User: How does an antibody grip a site that mixes lysines, exposed loop backbone and a greasy helical face? The target is a helix-turn-helix domain-containing protein from Acinetobacter.

Target: MLDKKFFNTPLGLKHILAYELYVTHGLYQKDIAKFLGCSNNTVANYVKKLNKYKHLNDFKVLIEAKSDQVKDALIQINNSTNFPIS

Starting antibody Fv: VH: QVQLQQSGPRLVRPSQTLSLTCAISGDSITSDYFYWNWIRQSPSRGLEWLGYTDYYGSFGNDYAVSVKSRITVNPDTSRNQFTLQLNSVTPEDTALYYCARAVLHTVFFYWGQGTLVTVSS VL: QSALTQPASVSGSPGQSITISCTGTSSDIGAYNSVSWYQQHPDKAPKVLLYNVGIRASGVSSRFSGSKSGNTASLTISGLQAEDQADYHCSSRTTSGQIVFGGGTKLTVL

Co-folded model of the target and the binder:
Amino acid sequence: MLDKKFFNTPLGLKHILAYELYVTHGLYQKDIAKFLGCSNNTVANYVKKLNKYKHLNDFKVLIEAKSDQVKDALIQINNSTNFPIS
Amino acid sequence: QVQLQQSGPRLVRPSQTLSLTCAISGDSITSDYFYWNWIRQSPSRGLEWLGYTDYYGSFGNDYAVSVKSRITVNPDTSRNQFTLQLNSVTPEDTALYYCARAVLHTVFFYWGQGTLVTVSS
Amino acid sequence: QSALTQPASVSGSPGQSITISCTGTSSDIGAYNSVSWYQQHPDKAPKVLLYNVGIRASGVSSRFSGSKSGNTASLTISGLQAEDQADYHCSSRTTSGQIVFGGGTKLTVL
């Protein structure tokens, strides 16, 4: 059910970032979409897809394993005010 | 450097409209990602978020429930500034008013210098 | 009245550690990891110390750390210094899209 290889891909990481930034950190979908370079609907779909796994221990372990990437995303969003987006 | 410079009257009479301006330098009010806020501070209430305007293709707003019937935050792209209008003020609106730019919609990294507004007759 | 509860004052001696609490509800601090902490010296605007519970803003000393458990967030200042004497405010997002602050805590360094 949970494909661990997928979540080590760039697309898999985008799913985890969308889920954690929205569900855990309460960011608006429009801000997440801007950060990930996708539409609001794409963010909503990523969150919905991962929400099905929220009760699984394997999912909780996966989320913890990506906690540094989530923290880096929060820092990068904060610092984007100091760098041009190109 | 991003800077927020406030202006506006410091004395307003009850029932009138409080109007303050925040001029932005070193950034654009139309930058996606940023939330342009008003926050006030008083001894009795502490810090109190009032509302924001943001640009994401077009301007949007959100306001604190406590003031939403009386408040408007207006962007002005030609002057790169935004204003607070608070209608029907009472002495309870006496406070030190700040404008602030938020990233992550809740993290206020840049603040104006503050404007102490007194509401009295 | 503030939506988040902080102690009105705390005190400590130079070199000690202190903790300031910020208690909310399941609809704010308990809902999201969105807690921020601000330091405010007299006659100055607040300055962000921590955001998203425990991420330090750029240039903030590692003496400042943050955590949360349930509906309570905590700011810890280790190795107290005289310049830490200030007001400290917590904030959080709510599930209804509001932003709420604590009532503030005056830290005195004795």
């Amino acid at each position: 059910m949970l494909d661990k290889k997928f979540f080590n891909t760039p697309l898999g990481l985008k799913h985890i970032l969308a889920y954690e930034l929205y569900v855990t950190h309460g960011l608006y979908q429009k801000d997440i979409a801007k950060f990930l370079g996708c539409s609001n609907n794409t963010v909503a779909n990523y969150v919905k897809k991962l929400n099905k796994y929220k009760h699984l221990n394997d999912f909780k372990v996966l989320i913890e394993a990506k906690s540094d990437q989530v923290k880096d995303a929060l820092i990068q969003i904060n610092n984007s005010t100091n760098f041009p987006i190109s | 450097q991003v800077q927020l410079q406030q202006s506006g009257p410091r004395l307003v009479r009850p029932s009138q409209t409080l109007s303050l301006t925040c001029a932005i330098s070193g950034d654009s009010i139309t930058s996606d990602y940023f939330y342009w806020n008003w926050i006030r501070q008083s001894p009795s209430r502490g810090l109190e978020w009032l509302g924001y305007t943001d640009y994401y293709g077009s301007f949007g707003n959100d306001y604190a429930v406590s003031v939403k019937s009386r408040i408007t935050v207006n962007p002005d792209t030609s002057r790169n500034q935004f204003t607070l209008q608070l209608n029907s003020v009472t002495p309870e609106d006496t406070a030190l008013y700040y404008c602030a730019r938020a990233v992550l919609h809740t993290v206020f990294f840049y603040w104006g210098q503050g404007t102490l507004v007194t509401v009295s007759s | 009245q503030s939506a988040l509860t902080q102690p009105a004052s705390v005190s400590g001696s130079p070199g000690q550690s202190i903790t300031i609490s910020c208690t909310g509800t399941s609809s704010d601090i308990g809902a999201y990891n969105s807690v921020s902490w601000y330091q405010q010296h007299p006659d100055k605007a607040p300055k962000v110390l921590l955001y998203n519970v425990g991420i330090r803003a750029s240039g903030v000393s590692s003496r400042f750390s943050g955590s949360k458990s349930g509906n309570t967030a905590s700011l810890t200042i280790s190795g107290l210094q005289a310049e830490d004497q200030a007001d400290y405010h917590c904030s959080s997002r709510t599930t209804s899209g509001q932003i709420v602050f604590g009532g503030g805590t005056k830290l005195t360094v004795l």

Advisor: Each surface invites different chemistry: acids for target Lys30, Lys34 and Lys71, hydrogen bonds around Gly26, and nonpolar packing on Leu74, Ile75 and Ile77. All structures and outcomes here are computed predictions of the interface, not measurements. Binder residues are labelled heavy or light, numbered sequentially along each chain.

User: Do heavy Tyr33→Phe and light Asn52→Tyr push predicted affinity up or down?

Advisor: Neither, it seems, so the start remains the baseline. Heavy Phe33 keeps target Asp31 and Lys34 but trades Phe35 and Ile77 for Thr81. Light Tyr52 exchanges a hydrogen bond to target His25 for contact with Leu27.

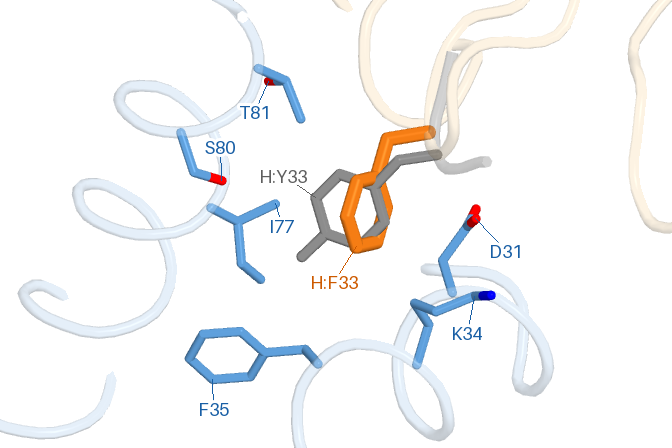
Heavy Tyr33→Phe near target Asp31 and Lys34, with the old side chain gray, the new orange and the target blue. Here and below, any dashes link polar atoms that lie close in one sampled model; the discussion ignores those that don't recur across predictions.

User: Is the variant with heavy Tyr33→Asp and light Ile55→Met stronger or weaker?

Advisor: Far weaker, as predicted, with no reliable placement. The tyrosine lies against target Asp31, Phe35 and Ile77, plausibly poor company for an acid, while the isoleucine covers Leu74 and Ile75.

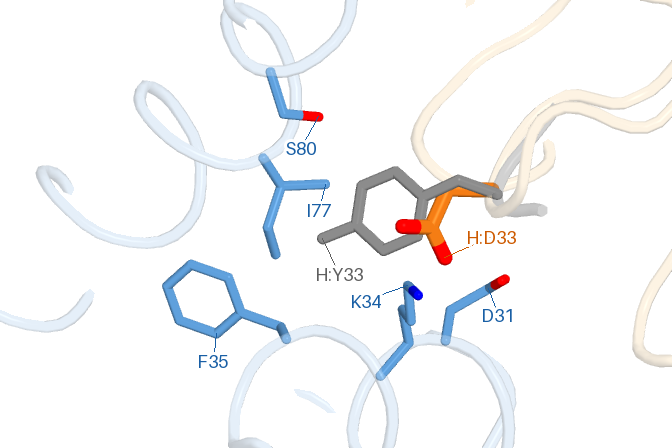
Heavy Tyr33→Asp overlaid on the baseline pose, near target Asp31 and Phe35.

User: True or false: heavy Asp54→Pro with light Gly97→Phe costs binding.

Advisor: True, the predicted loss is large, and the docking is uncertain. Proline cannot keep the salt bridge to target Lys30, and phenylalanine may crowd Tyr28, which the glycine only grazes.

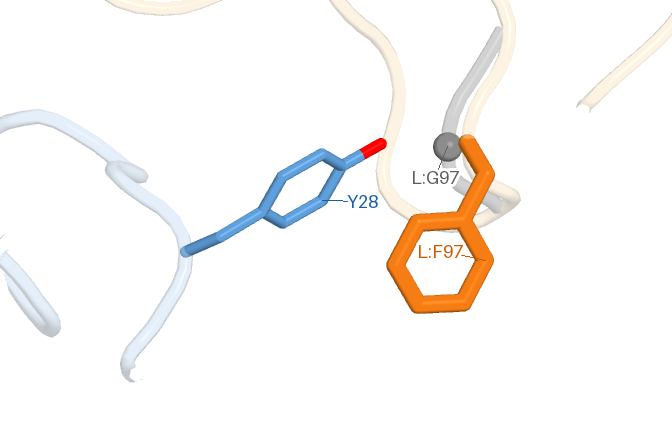
Light Gly97→Phe overlaid on the baseline pose, beside target Tyr28.

User: Do heavy Tyr56→Asp, light Tyr32→Ser and light Tyr51→Leu favour binding or disfavour it?

Advisor: They strongly disfavour it in the prediction, leaving no trustworthy arrangement. Rings resting on target Lys30, His25 and Asn78 vanish together, so no single replacement takes the blame.

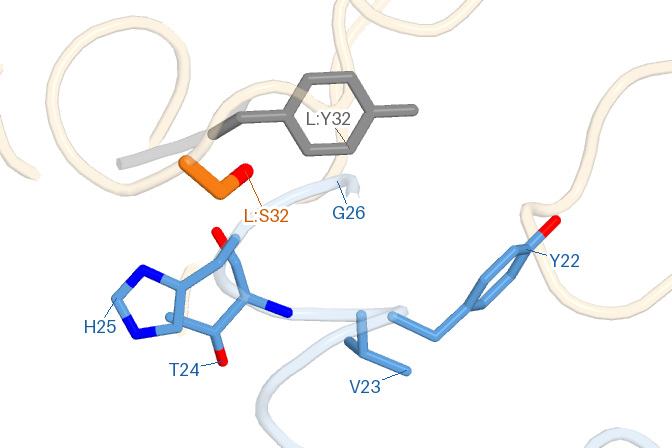
Light Tyr32→Ser near target His25 and Gly26.

User: Which way do light Tyr32→Ser and Ser34→Tyr move affinity?

Advisor: Predicted affinity falls sharply. The ring on target His25 and Gly26 goes, and a new one at a position that only brushes His25 apparently cannot substitute. The new contacts are unresolved.

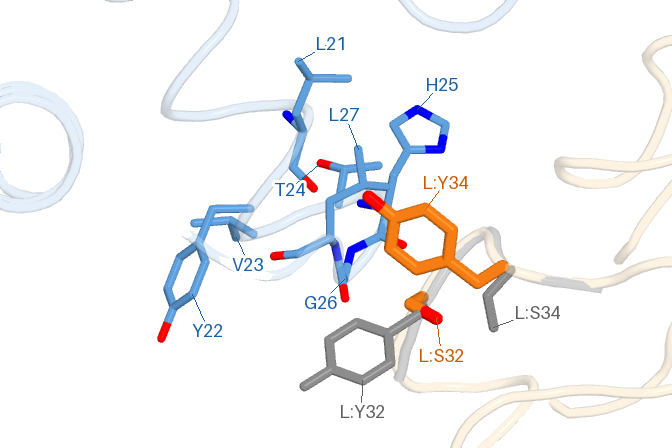
Light Tyr32→Ser and Ser34→Tyr overlaid on the baseline pose, near target His25 and Gly26.

User: Do heavy Val103→Thr and Leu104→Ile make a stronger or weaker binder?

Advisor: A much weaker one, computationally, with no settled pose. Both original residues touch target Ile77, and the leucine also meets Leu27. Added polarity or shifted branching may spoil this nonpolar fit.

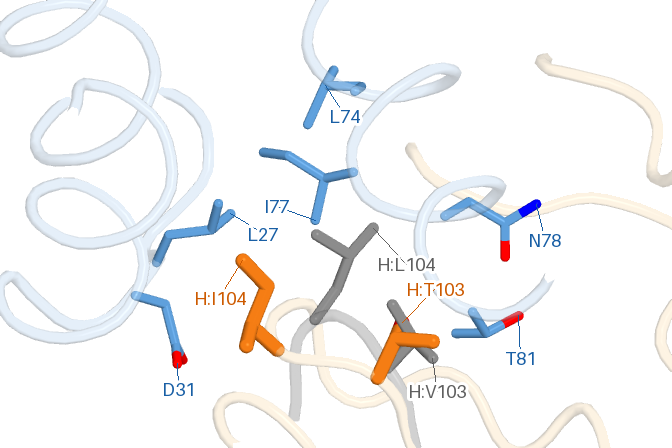
Heavy Val103→Thr and Leu104→Ile overlaid on the baseline pose, near target Leu27 and Ile77.

User: True or false: heavy Tyr33→Phe with light Gly54→Asp costs binding.

Advisor: False; predicted binding improves, and this becomes the baseline. Light Asp54 forms a salt bridge with target Lys71, where glycine has no steady contact. Heavy Phe33 retains the tyrosine's partners and adds target Ser80. The charge pair is a plausible cause, though it is not tested alone.

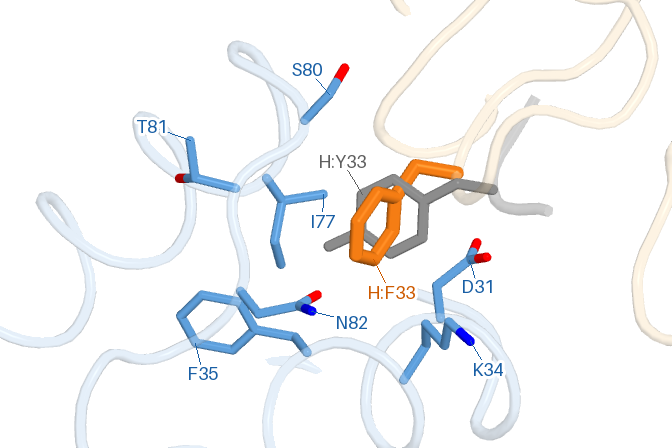
Heavy Tyr33→Phe near target Phe35, Ile77 and Ser80.

User: Do light Tyr32→Phe and Arg93→Glu favour or disfavour binding?

Advisor: They greatly disfavour modelled binding. Phenylalanine still covers target His25 and Gly26, but glutamate loses arginine's hydrogen bond to the Gly26 backbone and most contact with Tyr28. That loop probably prefers a hydrogen-bond donor.

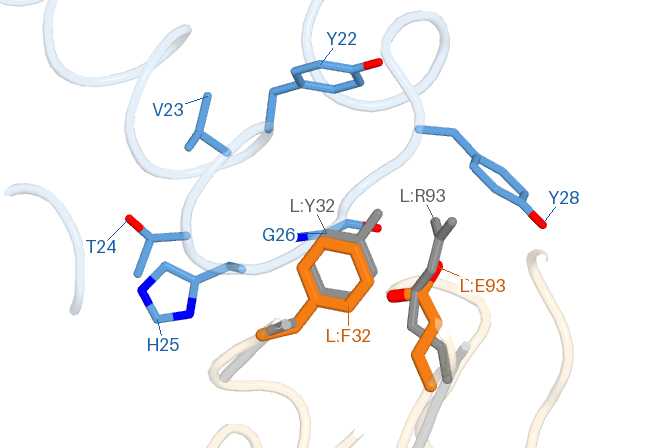
Light Tyr32→Phe and Arg93→Glu near target His25, Gly26 and Tyr28.

User: What is your view of heavy Asp32→Tyr with light Tyr32→Arg and Tyr51→Trp: affinity up or down?

Advisor: Far down, by prediction. The salt bridge to target Lys34 disappears, light Arg32 misses target His25, and neighbouring light Asn33 loses a hydrogen bond to that histidine. Tryptophan's broader packing on target Leu74, Ile75 and Asn78 does not compensate.

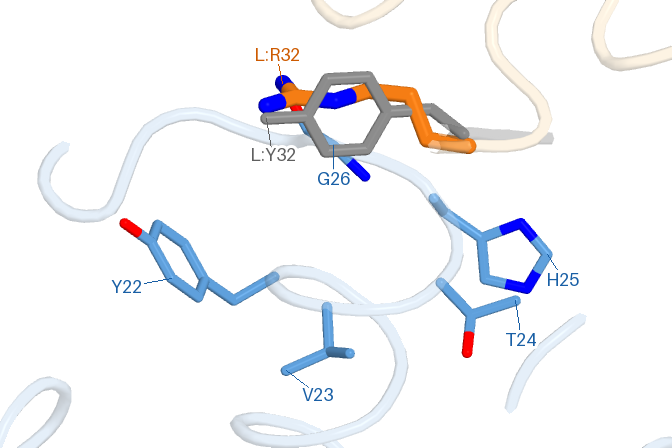
Light Tyr32→Arg near target His25 and Gly26.

User: Is the variant with light Tyr32→Trp and Gly97→Ala stronger or weaker than the baseline?

Advisor: It is predicted to be weaker. Tryptophan adds target Thr24 to tyrosine's contacts, and alanine, like glycine, only skims Tyr28. Heavy Leu104 loses target Leu74, but the contacts do not clearly explain the decline.

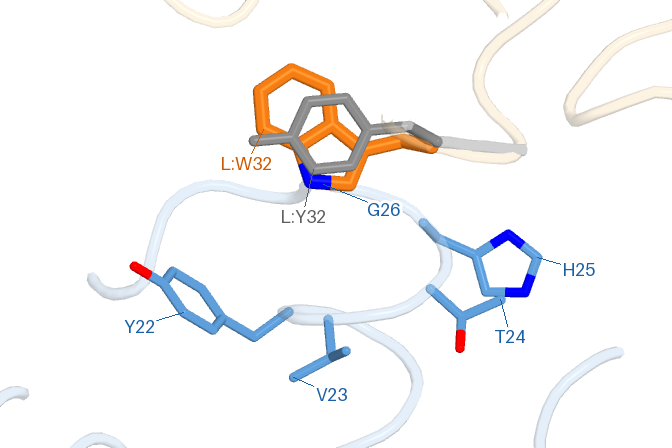
Light Tyr32→Trp near target Thr24, His25 and Gly26.

User: True or false: heavy Tyr35→Phe with light Tyr51→Gly sacrifices binding.

Advisor: True, much predicted binding is lost. Lacking the hydroxyl, heavy Phe35 keeps target Tyr28 but loses Lys30 and the hydrogen bond to Asp31. Glycine gives up faint contacts with target Ile75 and Asn78 and might loosen the framework.

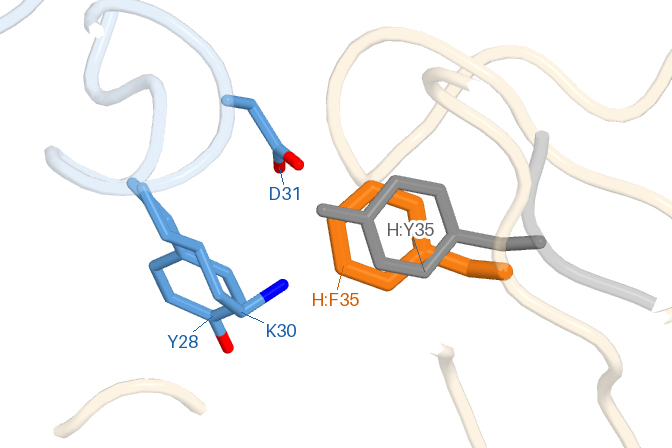
Heavy Tyr35→Phe near target Tyr28, Lys30 and Asp31.

User: Do heavy Phe33→Asp and light Tyr51→Val favour binding or disfavour it?

Advisor: They are predicted to disfavour it heavily. Aspartate gains a salt bridge to target Lys34 but abandons the ring's packing, including Phe35 and Ile77, which is probably worth more. Valine hardly reaches target Asn78.

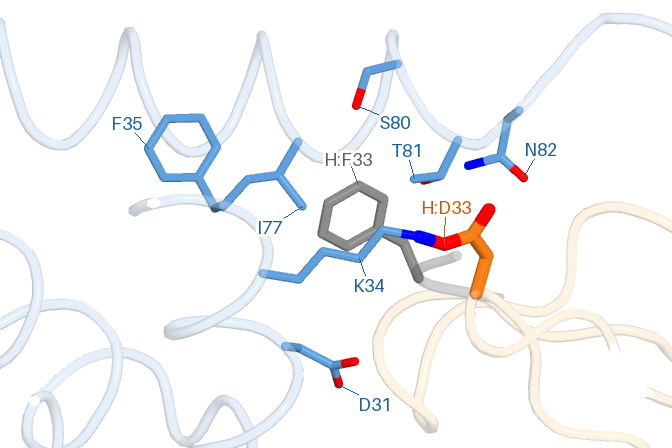
Heavy Phe33→Asp near target Lys34, Phe35 and Ile77.

User: Would heavy His105→Tyr and light Arg93→Trp send affinity up or down?

Advisor: Steeply down in the model, with no dependable geometry. Both original residues lean on target Tyr28, and the arginine bonds to Gly26. Bulkier rings may not fit around this loop.

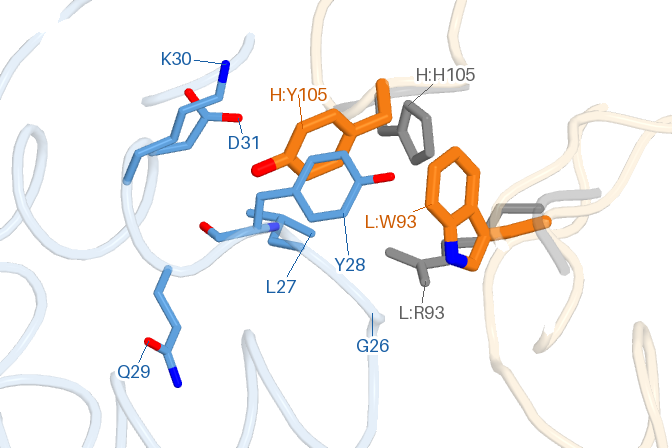
Heavy His105→Tyr and light Arg93→Trp overlaid on the baseline pose, near target Gly26 and Tyr28.

User: Is binding stronger or weaker with heavy Asp54→Trp and light Asp54→Gln?

Advisor: It is expected to be far weaker, and the pose is unclear. Neutral side chains cannot keep the respective salt bridges to target Lys30 and Lys71, a likely reason.

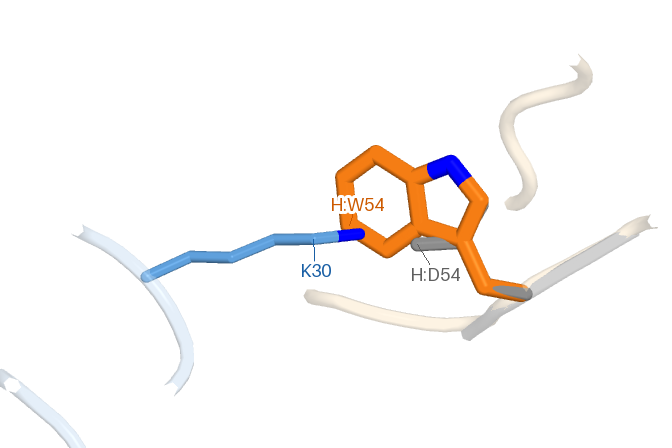
Heavy Asp54→Trp overlaid on the baseline pose, beside target Lys30.

User: True or false: heavy Phe33→Tyr, Phe34→Ile and Phe109→Asp together cost binding.

Advisor: False; computed binding rises, and all three enter the baseline. The restored tyrosine hydrogen-bonds to the backbone of target Phe35. Isoleucine meets target Thr81 instead of Ser80, and aspartate, replacing a ring without steady contact, brushes Thr81. Heavy Arg101 also gains hydrogen bonds to that threonine. The contributions cannot be separated.

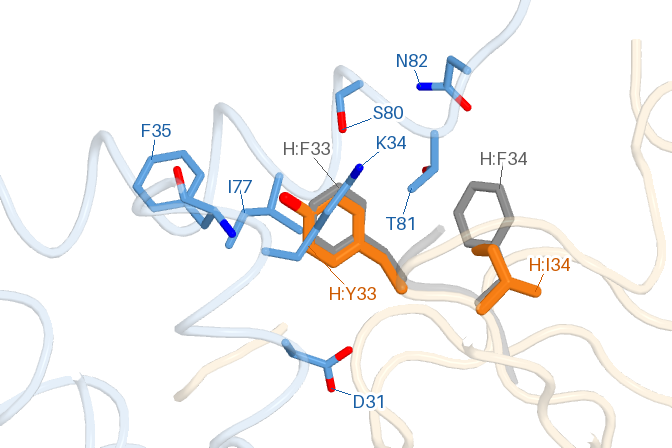
Heavy Phe33→Tyr and Phe34→Ile near target Phe35 and Thr81.

User: Do heavy Asp32→Asn and light Asn52→Tyr favour or disfavour binding?

Advisor: Neither, the prediction suggests, so the baseline stands. Heavy Asn32 touches target Lys34 without the salt bridge. Light Tyr52 swaps a hydrogen bond to target His25 for packing on His25 and Leu27, perhaps offsetting the losses.

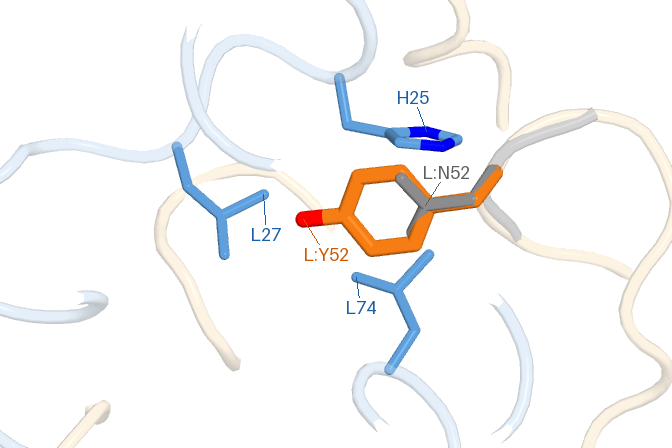
Light Asn52→Tyr near target His25, Leu27 and Leu74.

User: In your opinion, do heavy Tyr56→Asp and light Tyr51→Trp push affinity up or down?

Advisor: Predicted affinity goes up, and both are kept. Aspartate gives up tyrosine's hydrogen bond to target Asp31 but stays against Lys30 and forms a salt bridge with Lys34. Tryptophan extends contact from target Asn78 to Leu74 and Ile75. Each replacement also appears in a much poorer variant, so the accompanying changes seem to matter.

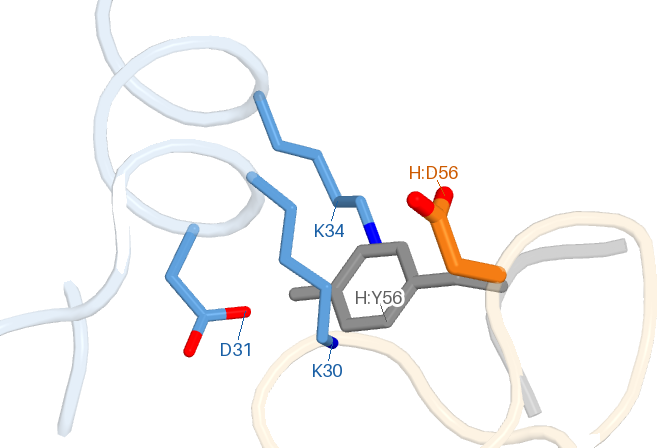
Heavy Tyr56→Asp near target Lys30, Asp31 and Lys34.

User: Which design is best overall?

Advisor: This latest baseline, predicted to bind far better than the start, with a confidently modelled interface. It differs by heavy Phe34→Ile, Tyr56→Asp and Phe109→Asp, and light Tyr51→Trp and Gly54→Asp.

Final design: VH: QVQLQQSGPRLVRPSQTLSLTCAISGDSITSDYIYWNWIRQSPSRGLEWLGYTDYDGSFGNDYAVSVKSRITVNPDTSRNQFTLQLNSVTPEDTALYYCARAVLHTVFDYWGQGTLVTVSS VL: QSALTQPASVSGSPGQSITISCTGTSSDIGAYNSVSWYQQHPDKAPKVLLWNVDIRASGVSSRFSGSKSGNTASLTISGLQAEDQADYHCSSRTTSGQIVFGGGTKLTVL

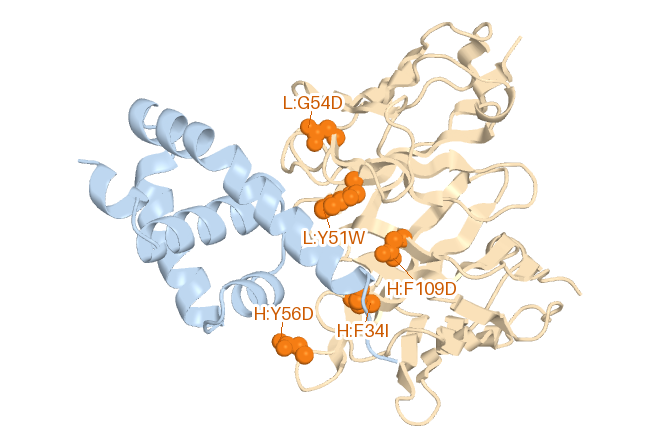
The final complex, target pale blue and binder pale orange, with side chains that differ from the start as orange spheres.

User: What does this target want from a binder?

Advisor: The predictions favour acids facing its lysines: heavy Asp54 at target Lys30, heavy Asp56 at Lys34, and light Asp54 at Lys71. The charge on heavy Asp32 seems more negotiable. They favour an aromatic ring at heavy 33, a hydrogen-bonding tyrosine at heavy 35, and nonpolar cover from heavy Val103, heavy Leu104, light Trp51 and light Ile55 along the helix bearing target Ile77. Around target Gly26, they prefer light Tyr32, light Arg93 and heavy His105.

They argue against an acid at heavy 33 or light 93, replacing light Tyr32, shrinking light 51, or crowding target Tyr28. Because every variant combines replacements, these single-position preferences remain inferences.